# Changing a nanobody against a putative RNA-binding protein

The target is a putative RNA-binding protein from Actinomycetes.

Target sequence: MPAQLPSDAISVRVDSWTWAVRLFKTRSQAATACRSGHVRVNGTSAKAAQQVKAGDEVRVRVSGIERIVVVVKPITKRVSAVLAADCLQDNSPPQPPPELIASIPRRDRGAGRPTKRERRDLEKLRGLEP

Starting nanobody, numbered sequentially along the chain: EVQLVESGGGLVQPGGSLRLSCAASGFTISDSLMSWVRQAPGKGLEWIGRISILGITNYNPSLESLVTISRDNSKNTLYLQMNSLRAEDTATYYCARTSDSGGTPWYFDGMDVWGQGTTVTVSS

None of these binders has been made or tested, so all structures and binding effects are computed predictions.

## Y107S

Verdict on Y107S? Strongly beneficial, by prediction. In the binder's CDR3, Tyr107 only grazes target Val62 and Pro96, whereas Ser107 rests against Gln95. The pose shifts: binder Phe108 gains a backbone-to-backbone hydrogen bond with target Gln95, and binder Asn58 bonds to target Asn91, while contacts with target Pro2 and Gln89 are lost. Shedding the bulky ring may let the two backbones meet. Y107S is carried forward.

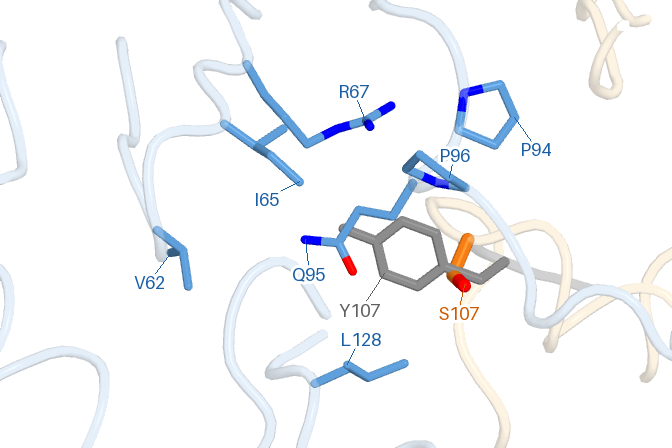
Y107S, with the old side chain in gray, the new one in orange and target residues, including Val62, Gln95 and Pro96, in blue. The close-ups each come from a single predicted structure, whose polar contacts are dashed; the discussion ignores those that don't recur across predictions.

## S52Y

Before S52Y goes on the order sheet, does it hurt binding? Yes, predicted binding suffers badly. Ser52 in CDR2 sits against target Ala85 and hydrogen-bonds to Asp86. With tyrosine, no reliable binding pose emerges, perhaps because the ring cannot fit where serine does.

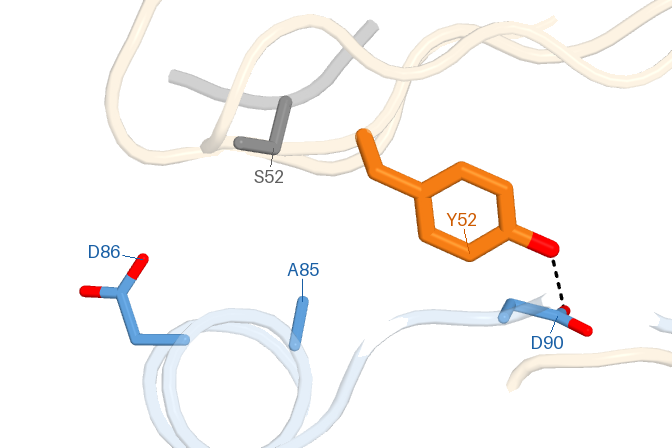
S52Y beside target Ala85, Asp86 and Asp90.

## I53A

Would I53A be a step backward? Yes, modelled binding worsens sharply. Ile53 in CDR2 leans on target Val82, which alanine hardly reaches. The binder shifts, losing hydrogen bonds to target Arg22, Ser80 and Asn91 while gaining one to Asp90. The hydrophobic contact probably helps hold the wider interface in place.

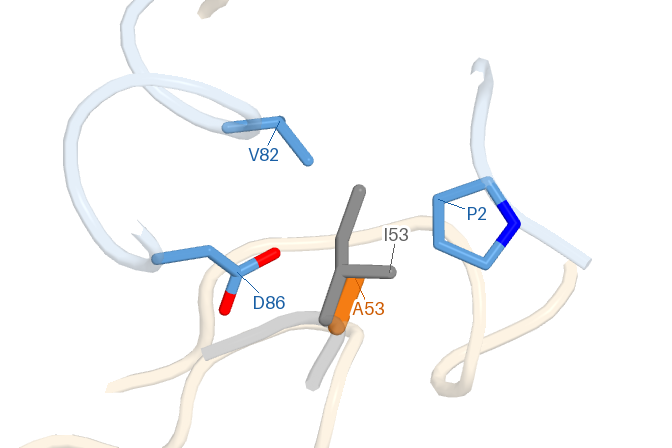
I53A near target Val82 and Asp86, with the old binder laid onto the new pose.

## F108Y

Does F108Y make the binder stick better? Yes, it improves predicted binding. Tyr108 in CDR3 keeps phenylalanine's contact with target Pro94 and its backbone bond with Gln95, but leaves Pro97. As the pose shifts, binder Met111 reaches target Pro94, and binder Arg50 loses its salt bridge to target Asp90. The added hydroxyl has no evident partner, so the contacts do not fully explain the gain. F108Y joins Y107S.

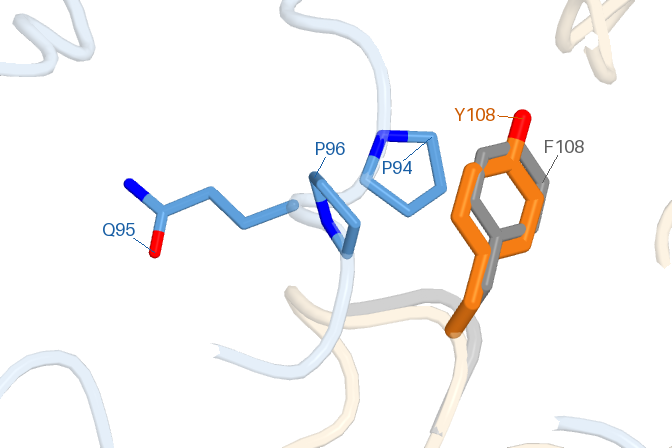
F108Y near target Pro94, Gln95 and Pro96, with the old binder laid onto the new pose.

## S52H

Hypothetically, would S52H make binding worse or better? Much worse, the prediction says. The serine that touches target Ala85 and bonds to Asp86 again gives way to a ring, and the binder cannot be placed with confidence. Histidine is smaller than tyrosine, but may still crowd this target helix.

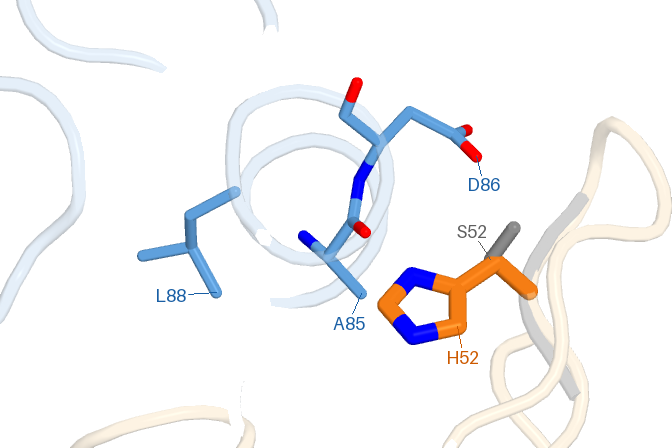
S52H laid onto the earlier pose, near target Ala85, Asp86 and Leu88.

## S52H, Y59L and W106Y

Do S52H, Y59L and W106Y give better affinity than the best design so far? No, far poorer predicted affinity, with no dependable pose. Binder Tyr59 bonds to target Asn91 through its backbone, which leucine could also do. Trp106 in CDR3 nestles among target Leu23, Arg67, Ala84, Ala85 and Leu88, a space tyrosine may fill less well. Since S52H is very damaging alone, the other changes cannot be judged here.

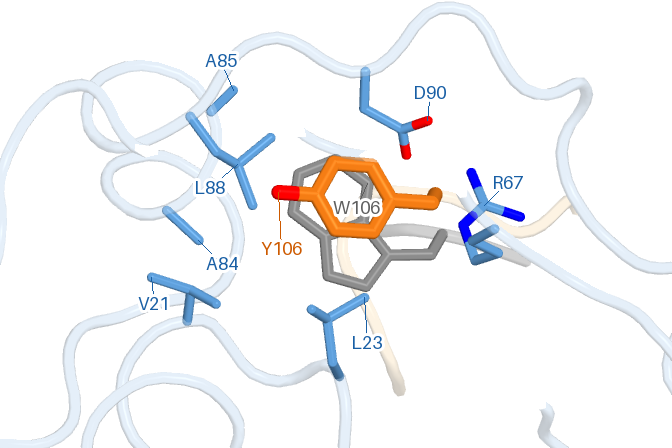
W106Y laid onto the earlier pose, among target residues including Leu23, Arg67 and Ala84.

## I56H, D109M and G110V

What is the verdict on I56H, D109M and G110V? Highly detrimental to predicted binding. Beforehand, Ile56 in CDR2 touches target Asp86, Asp109 in CDR3 touches target Pro97, and binder Gly110 has no lasting contact. The variant has no convincing pose. Replacing flexible glycine could strain CDR3, but no single change can be blamed.

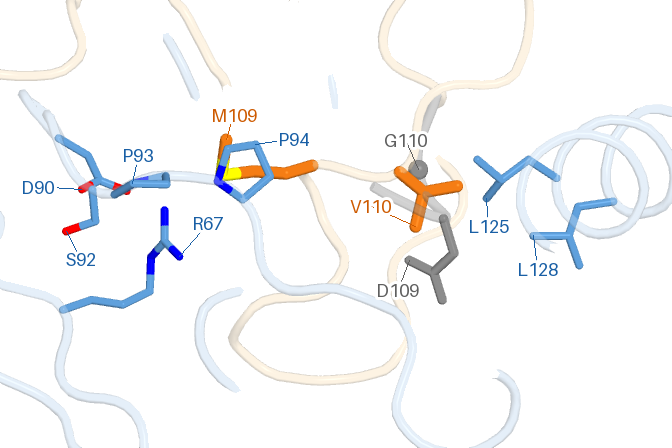
D109M and G110V laid onto the earlier pose, with target residues including Ser92, Pro93 and Pro94.

## N58F, W106P and S107G

Before anyone orders N58F, W106P and S107G together, do they hurt binding? Yes, binding is expected to suffer greatly, and the pose becomes uncertain. Binder Asn58 hydrogen-bonds to target Gln89 and Asn91, and binder Ser107 to the backbone of target Gln95. Neither replacement side chain can do that. Proline also removes Trp106's ring and backbone NH. Any of these losses could contribute.

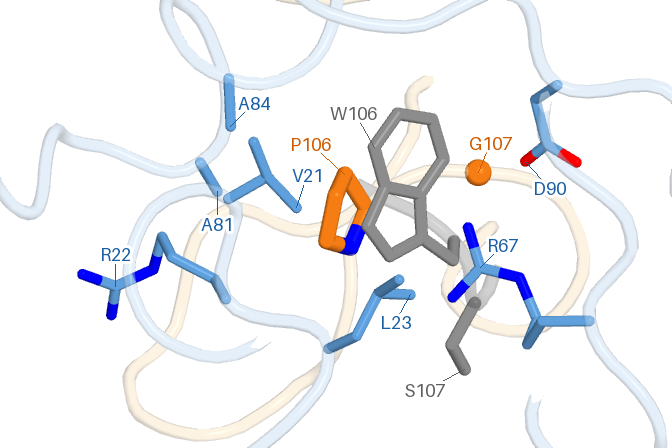
W106P and S107G, with target residues including Val21, Leu23 and Arg67.

## Y59W

Would Y59W set this binder back? Yes, predicted binding worsens. At this CDR2 position, tyrosine and tryptophan make the same backbone hydrogen bond to target Asn91. The larger ring adds no contact, and the decline goes unexplained.

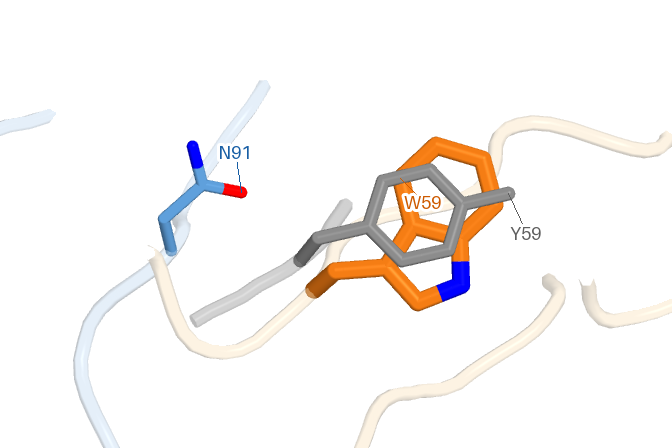
Y59W beside target Asn91.

## W106R

Does W106R help the binder stick to the target? No, it makes computed binding much worse, leaving no trustworthy pose. Binder Trp106 fills a largely hydrophobic patch while donating a hydrogen bond to the backbone of target Val21. Arginine can donate hydrogen bonds too, but it lacks the broad aromatic face and would bring positive charge near target Arg67, both plausible reasons for the drop.

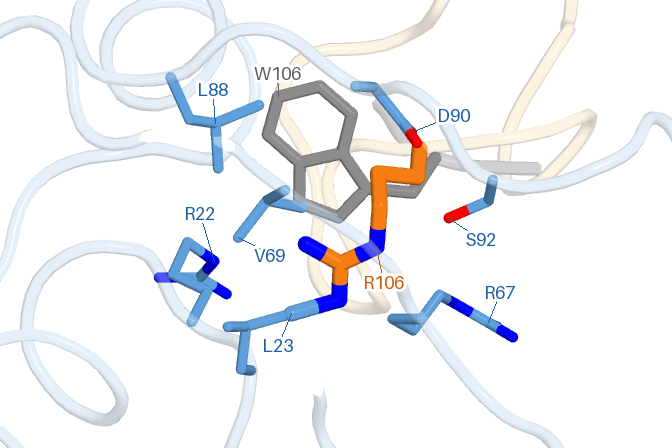
W106R, with target residues including Leu23, Arg67 and Leu88.

## I56T, Y59L and M111F

Would I56T, Y59L and M111F make binding worse or better? Better, as modelled. In CDR2, Thr56 turns isoleucine's simple contact with target Asp86 into a hydrogen bond, a natural pairing of hydroxyl and carboxylate. Binder Leu59 keeps the backbone bond to target Asn91, and Phe111 in CDR3 takes over methionine's place against target Pro94.

The pose shifts, and binder Asp100 gains a bond to the backbone of target Val82. Binder Leu33 and Ser52 lose contact with target Val82 and Ala85, respectively, and binder Leu54 loses its backbone bond to target Asp86. The credit cannot be divided, and all three changes are carried forward.

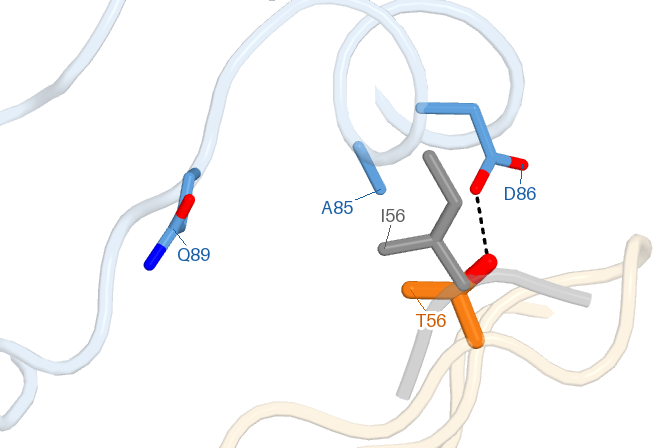
I56T beside target Ala85, Asp86 and Gln89.

## V113N

Does V113N offer better affinity than the best design so far? No, its expected affinity is far poorer. Val113, at the end of CDR3, makes no consistent target contact, yet asparagine leaves the pose unresolved. The contacts offer no explanation, though valine may support the loop's base.

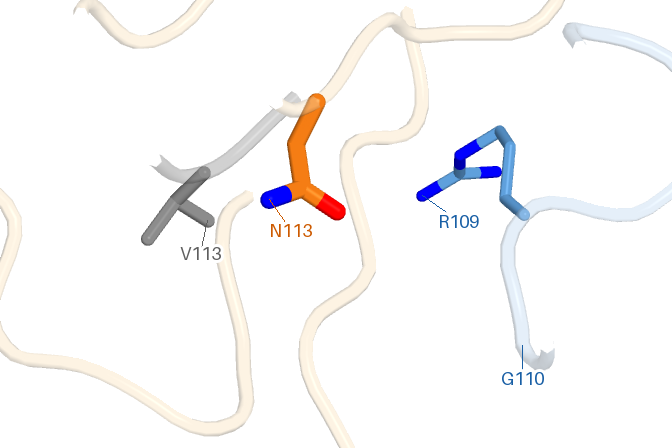
V113N with target Arg109 and Gly110.

## S52K, I53F and N58H

And the verdict on S52K, I53F and N58H? Severely detrimental in the prediction. Within CDR2, Lys52 touches target Ala85 but lacks serine's bond to Asp86. Binder Phe53 and His58 keep their predecessors' contacts with target Val82 and Asp90, adding hydrogen bonds to Asp86 and Asp90. However, the pose shifts, and the binder's framework Trp47 leaves target Asn91, Ser92 and Pro93. Those losses may outweigh the new bonds.

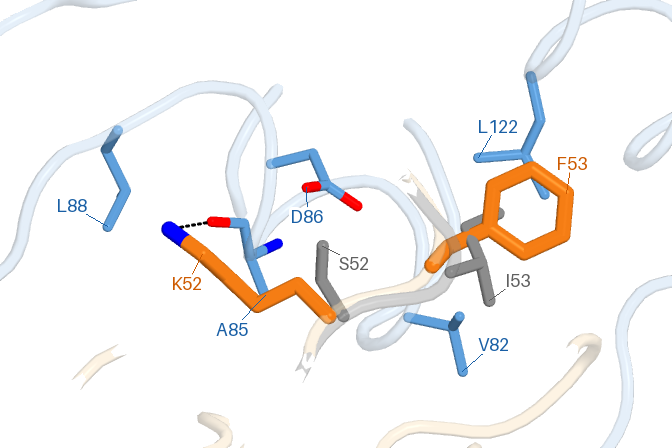
I53F and S52K near target Val82, Ala85 and Asp86, with the old binder laid onto the new pose.

## S99L

Before S99L is ordered, does it harm binding? Yes, modelled binding suffers heavily. Ser99 in CDR3 merely brushes target Ala81, and leucine yields no credible pose. The extra bulk may disturb the loop's own shape.

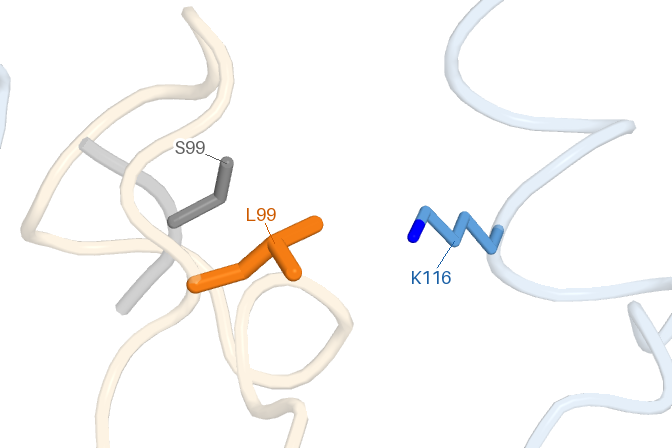
S99L with target Lys116.

## S99T

Would S99T be a step backward? Yes, a large one for predicted binding. Threonine keeps the hydroxyl and adds only a methyl group, yet the binder again has no reliable placement. Serine's faint contact with target Ala81 does not explain this, but both replacements suggest that position 99 has little spare room.

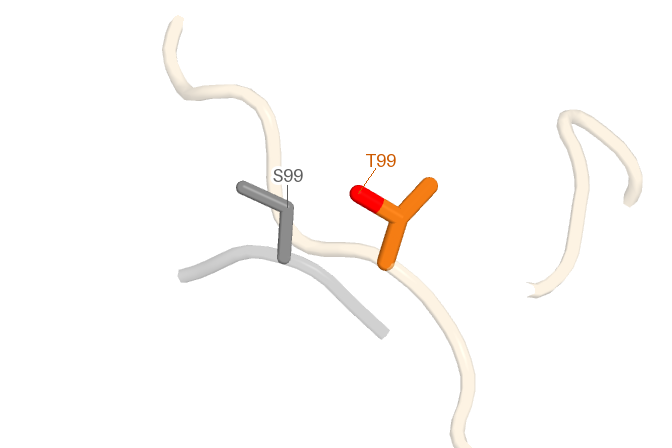
S99T, with no target residue close enough to be drawn.

## The final design

The best design overall carries I56T, Y59L, Y107S, F108Y and M111F. It is predicted to bind far better than the starting nanobody, with a confidently modelled interface.

Final sequence: EVQLVESGGGLVQPGGSLRLSCAASGFTISDSLMSWVRQAPGKGLEWIGRISILGTTNLNPSLESLVTISRDNSKNTLYLQMNSLRAEDTATYYCARTSDSGGTPWSYDGFDVWGQGTTVTVSS

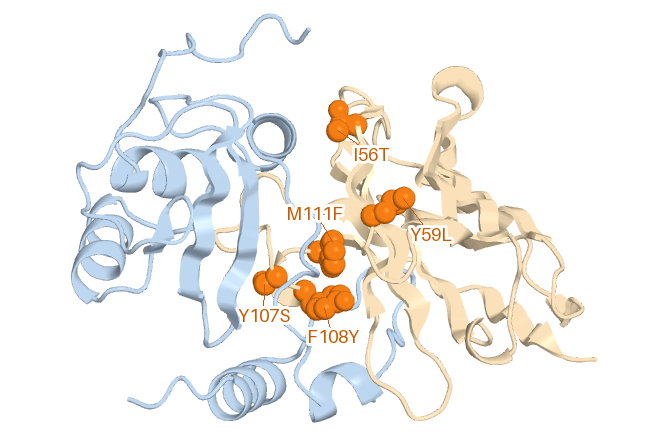
The final complex, with the target pale blue, the binder pale orange and the changed side chains as orange spheres.

## What this target wants from a binder

Along the target helix bearing Val82, Ala85 and Asp86, the predictions favor a hydrophobic Ile53 on the binder and small hydroxyl side chains facing Asp86. Binder Ser52 is the clearest case, while Thr56 is supported only as part of a combination. In CDR3, they favor the large aromatic Trp106 against target Leu23, Arg67 and Ala84.

Along the target's proline-rich loop, they favor a small serine at binder position 107 and tyrosine at 108. The rings of binder Trp47, Tyr108 and Phe111 all meet target Pro94, while binder position 59 reaches target Asn91 through its backbone.

The predictions argue against enlarging binder Ser52 or Ser99, trimming Ile53, replacing Trp106, or putting tryptophan at 59 or asparagine at 113. Even a position with little target contact may be costly to change.